# A nanobody against the helices and strand edge of ParE

An arginine on a helix of the target, the plasmid stabilization system protein ParE from Verrucomicrobiota, meets the starting nanobody in two ways: CDR3 side chains lie against it, and the CDR3 backbone hydrogen-bonds to it. All structures and outcomes here are computational predictions, and none comes from an assay.

Target sequence: MKVLVTSDALGDLQQSYAFYERQEKGLGTYFRQCITKDLTDLQMTAGIHSAICGYLHVNSVKFNSIIYYRVEKHIAVVKAIVDGRIAPEKRDRILKRRI

Starting nanobody: QVQLVETGGGLVQPGGSLRLSCTASGYTFSSDWMNWVRQAPGKGLEWLSGISPGSMILYYVDSVKGRFTISRDNAKNTLYLQMNSLQPDDTAVYFCARSKFLTFGPDLLDYWGQGTQVTVSS

Numbering is sequential along each chain, without an antibody scheme, and "position" always refers to the binder. While CDR3 surrounds that arginine, target R32, the CDR2 backbone pairs with a target strand at V3 and V5. Each round modifies the reference, the best design so far.

## The strand pairing and the CDR3 loop

Round 1 changes M to L at position 56 and L to E at 58 in CDR2, with L to I at 102 and P to V at 106 in CDR3. Predicted affinity decreases sharply. No reliable bound arrangement emerges, so contacts cannot identify the cause.

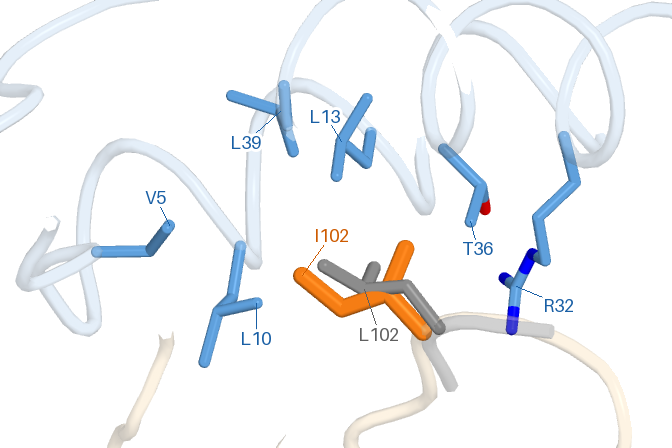
L to I at position 102 near target L13, R32 and T36, with the old side chain gray, the new one orange and target residues blue. In every panel, a dashed line is a polar contact in that particular model; a bond that most other predictions lack is treated as absent in the text.

Round 2 changes L to F at position 108 in CDR3, and predicted affinity holds level. The ring rests against target Y17 and R32 as leucine does, while a backbone hydrogen bond to R32 disappears. The starting design remains the reference.

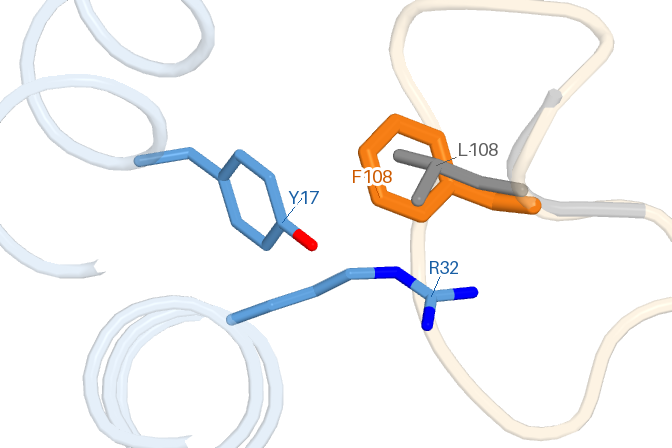
L to F at position 108, with target Y17 and R32.

Round 3 changes S to Q at position 52, M to E at 56, and L to W at both 58 and 108. The variant greatly underperforms in silico. In CDR2, Q52 hydrogen-bonds to target Q43 and W58 spreads over target K2, V3, L4 and I75. However, binder I57 leaves target T40, and binder F101 leaves target R32 and T36, suggesting that strand coverage comes at the expense of helix packing.

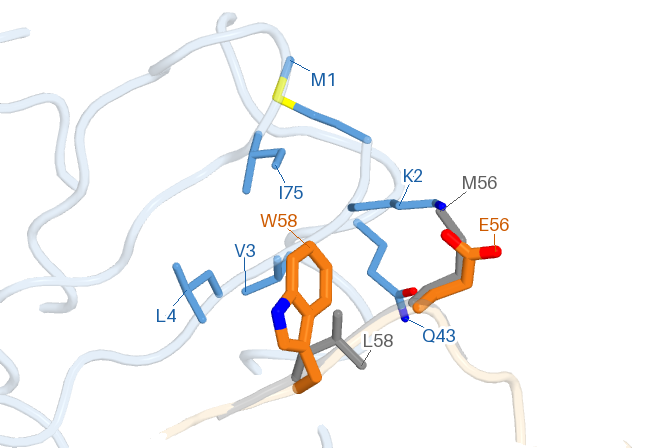
L to W at position 58 and M to E at 56, with target K2, L4, Q43 and I75.

Round 4 changes M to Q at position 56, L to I at 58, F to W at 101 and L to D at 102, a set expected to hurt substantially. Binder W101 shifts to target T29, position 102 loses its backbone bonds to target R32 and T36, and binder F104 leaves target Q14 and Y17. A new salt bridge from binder D107 to R32 apparently cannot compensate for the rearranged loop.

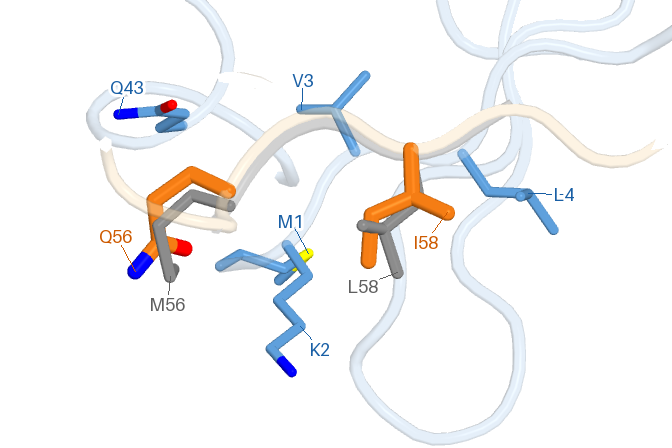
M to Q at position 56 and L to I at 58, with target V3, L4 and Q43.

Round 5 changes L to F at position 58, Y to W at 59, L to Q at 102 and F to L at 104. Predicted affinity is about the same, and the reference stays. Binder Q102 disengages, and L104 keeps only target L10 from its packing partners while adding a backbone bond to T36. Gains may offset this: binder F58 covers target K2, V3 and L4, and binder T103 meets target Q33 and T36.

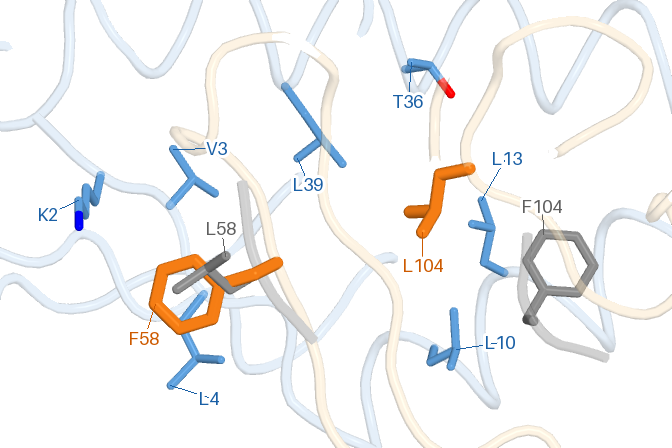
F to L at position 104 and L to F at 58 near target L4, L10 and T36, with the old binder overlaid on the new pose.

## The helical face

Round 6 changes L to I at position 102 alone and performs comparably in silico. The backbone bonds to target R32 and T36 persist, and the branched side chain reaches target L13. That added hydrophobic contact is not enough to replace the reference.

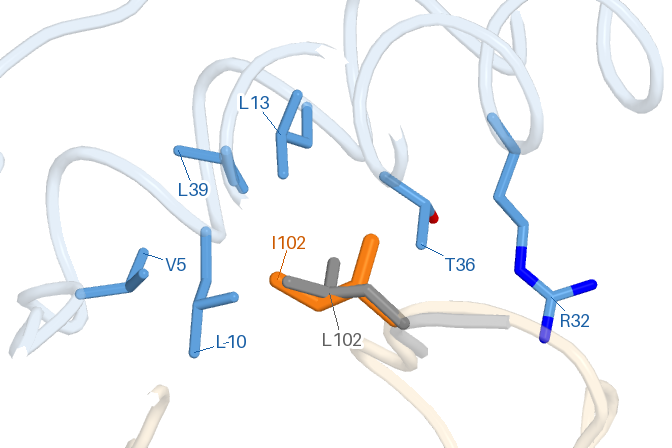
L to I at position 102, with target L10, L13, R32 and T36.

Round 7 changes S to A at position 31 in CDR1, M to F at 56, F to Y at 101 and P to V at 106. Predicted affinity decreases steeply, and the binder cannot be placed with confidence. As in round 1, binder P106 is replaced. It has no stable target contact but may shape CDR3 by restricting the backbone, although neither round isolates it.

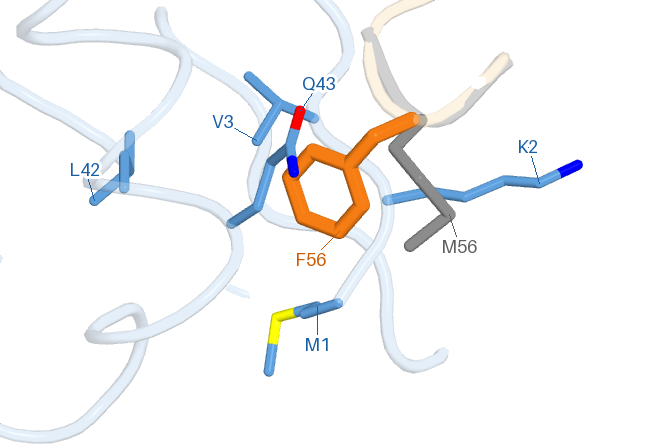
M to F at position 56 near target K2, V3 and Q43, with the variant overlaid on the earlier pose.

Round 8 changes M to L at position 56, F to Y at 101, L to I at 102 and F to W at 104. The variant outperforms in silico and becomes the reference. Binder Y101 adds a backbone bond to target R32, I102 nestles against target L10, L13 and T36, and W104 puts a larger ring on the patch that phenylalanine occupied. Binder L56 keeps the strand pairing but releases target M1 and K2. Fuller helix packing plausibly explains the gain, though no single change can be credited.

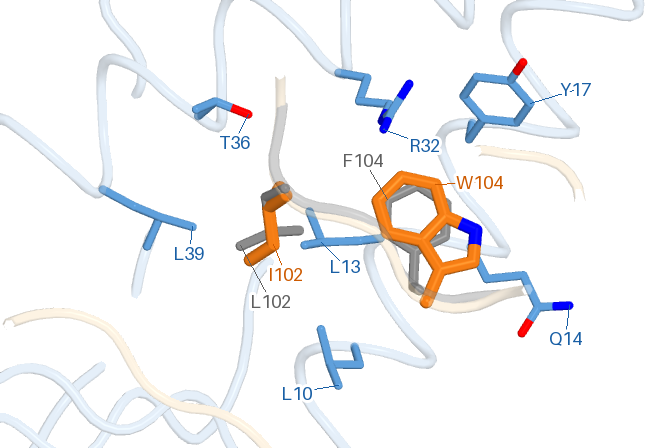
L to I at position 102 and F to W at 104, with target L10, L13, Y17 and R32.

## The strand edge and its surroundings

Round 9 changes S to H at position 52, I to H at 57 and L to V at 58 in CDR2, plus T to L at 103 in CDR3. The combination is expected to hurt severely and yields no dependable complex. In the reference, binder I57 sits against target V3, L39 and Q43, a largely nonpolar spot that may suit histidine poorly.

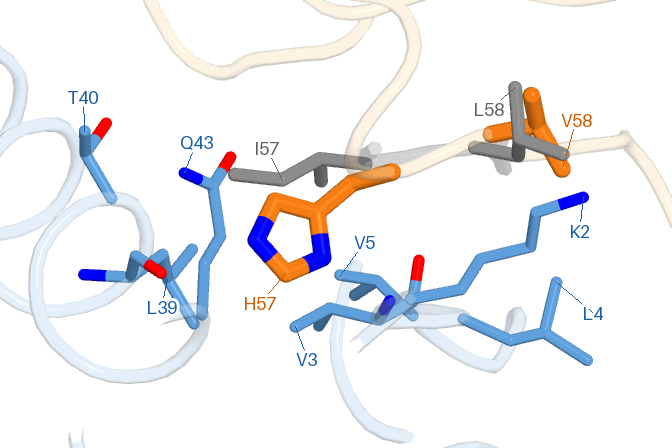
I to H at position 57 and L to V at 58 near target V3, V5 and L39, with the variant overlaid on the earlier pose.

Round 10 changes D to Y at position 32 in CDR1, S to G at 55 in CDR2, L to E at 58 and L to F at 108. Predicted affinity increases, and all four carry forward. Binder E58 preserves the strand pairing and adds a salt bridge to target K2. This charge pairing is the likeliest contributor, since binder Y32 and G55 make no lasting contact and F108 alone is neutral in round 2. Still, E58 is not isolated, and it does not rescue round 1.

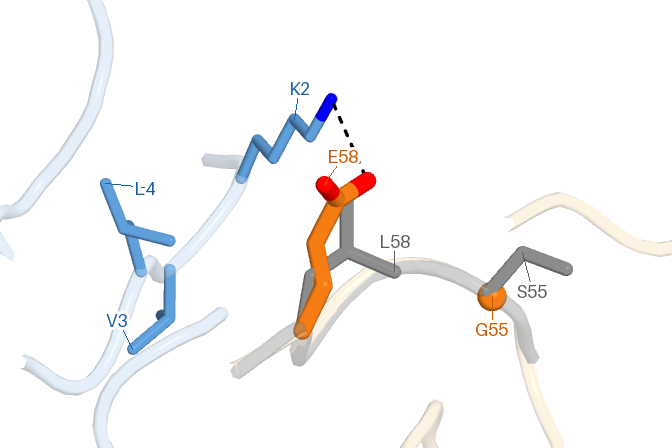
L to E at position 58 and S to G at 55, with target K2, V3 and L4.

## The middle of CDR3

Round 11 changes T to A at position 103, which is expected to help and gives the new reference. Either side chain only grazes the target, but the neighbors adjust. Binder W104 gains a hydrogen bond to target Q14 and leaves L10, while binder I102 leaves target L10 and L13. The smaller residue may let the loop settle more favorably, even with less packing.

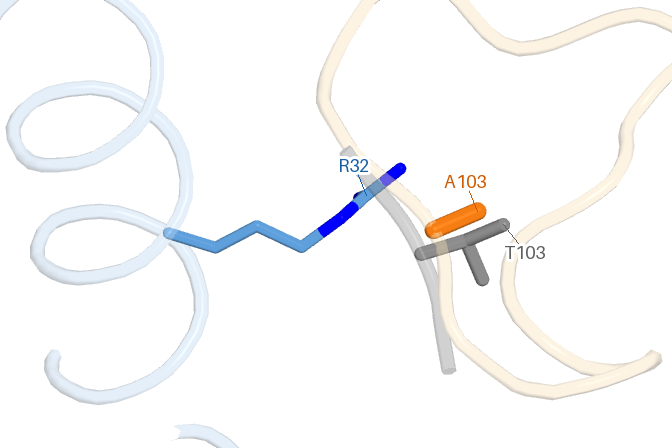
T to A at position 103, with target R32.

Round 12 changes W to T at position 104, and predicted affinity decreases. Threonine still hydrogen-bonds to target Q14 and picks up L10, but no longer reaches Y17 or R32. Binder Y101 also loses its backbone bond to R32. A broad ring suits aromatic and arginine neighbors, and in this loop the Q14 bond alone seems insufficient.

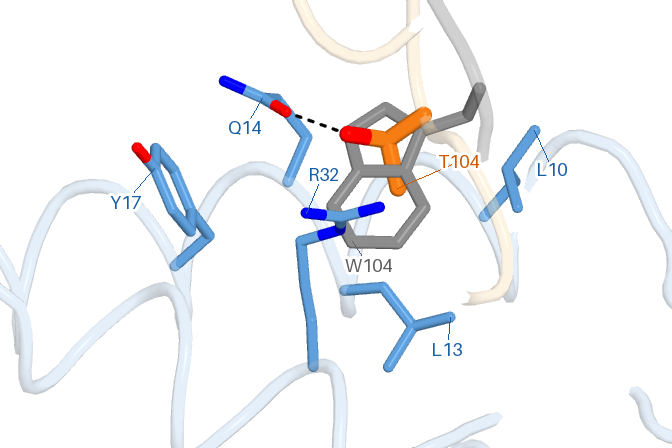
W to T at position 104, with target L13, Q14, Y17 and R32.

## Across the strand and helices

Round 13 changes L to Y at position 56, I to F at 57, E to L at 58 and F to Q at 108. It underperforms by a wide margin in silico. Strand pairing survives, but the salt bridge to target K2 vanishes and position 57 trades target Q43 for V5. In CDR3, Q108 loses target Y17, and Y101 loses its backbone bond to target R32. The missing charge and bulkier CDR2 may both contribute.

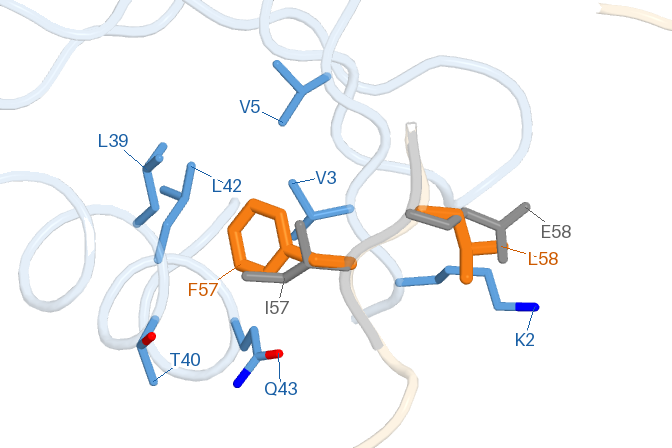
I to F at position 57 and E to L at 58, with target K2, V3, V5 and L39.

Round 14 changes E to D at position 58, I to Y at 102, A to W at 103 and F to M at 108. Predicted affinity decreases greatly, with no trustworthy pose to interpret. Large rings at 102 and 103 might crowd the loop where its backbone bonds to target R32 and T36.

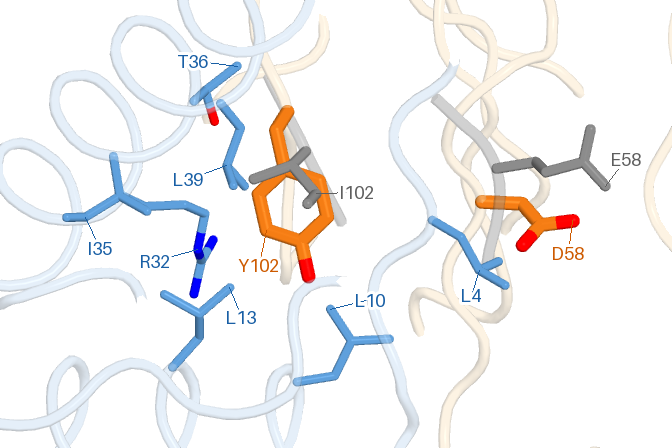
I to Y at position 102 and E to D at 58, with target L4, L13, R32 and T36.

## Around target R32

Round 15 changes W to Y at position 33 in CDR1, with S to A at 99, W to F at 104 and F to L at 108 in CDR3. Together they are expected to hurt. Each position keeps its packing partners, but phenylalanine lacks the indole NH, and the hydrogen bond to target Q14 disappears. That loss is a plausible cause, though untested by itself.

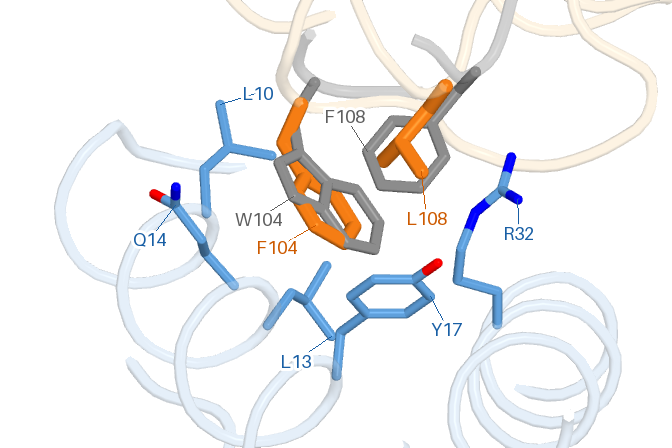
W to F at position 104 and F to L at 108, with target Q14, Y17 and R32.

Round 16 changes Y to N at position 101, leaving predicted affinity essentially unchanged. Asparagine keeps the backbone bond to target R32 and still lies against R32, Q33 and T36, so the ring appears dispensable. The reference retains tyrosine.

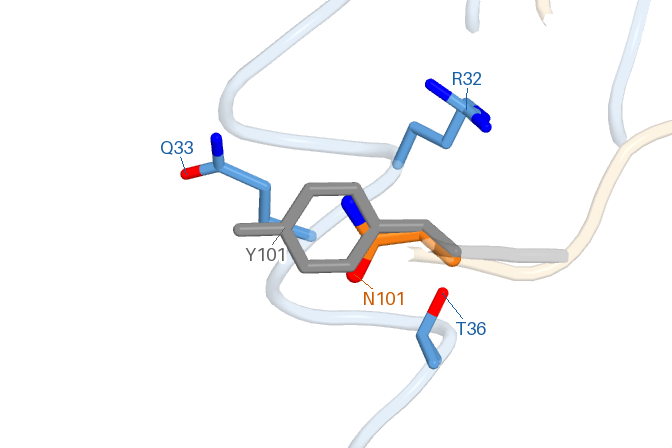
Y to N at position 101, with target R32, Q33 and T36.

Round 17 changes F to Q at position 108 and roughly matches the reference in silico, without replacing it. Contact with target Y17 is lost, and a backbone bond to target R32 forms at 108 as the one at 101 disappears. This tolerance points toward the CDR2 changes as the source of the decline in round 13.

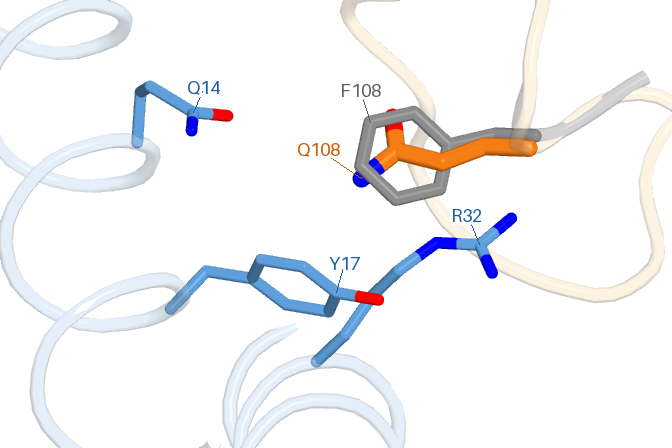
F to Q at position 108, with target Q14, Y17 and R32.

## The whole interface

The best design is the reference from round 11, which combines the changes of rounds 8, 10 and 11. It far outperforms the start in silico, and its interface is predicted with confidence.

Final nanobody: QVQLVETGGGLVQPGGSLRLSCTASGYTFSSYWMNWVRQAPGKGLEWLSGISPGGLIEYYVDSVKGRFTISRDNAKNTLYLQMNSLQPDDTAVYFCARSKYIAWGPDFLDYWGQGTQVTVSS

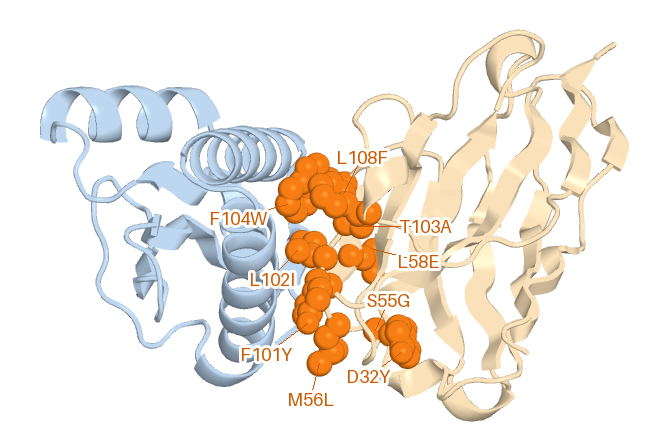
The final complex, with the target pale blue, the binder pale orange and side chains that differ from the start as orange spheres.

Along the strand, the predictions favor backbone pairing from positions 56 and 58 to target V3 and V5, an aliphatic residue at 57, and glutamate at 58 facing target K2. Binder W33, W47, Y59 and Y60 supply the surrounding aromatic packing, and D62 hydrogen-bonds to target S7.

On the helices, they favor tryptophan at 104, which spans target L13, Y17 and R32 while bonding to Q14, beside a small alanine at 103. Leucine or isoleucine at 102 supports backbone bonds to target R32 and T36, while 101 and 108 each tolerate an amide in place of a ring. The predictions argue against threonine at 104. Less certainly, because the evidence comes from grouped changes, they also disfavor histidine or phenylalanine at 57, aspartate or tyrosine at 102, bulk at 103 and loss of the proline at 106.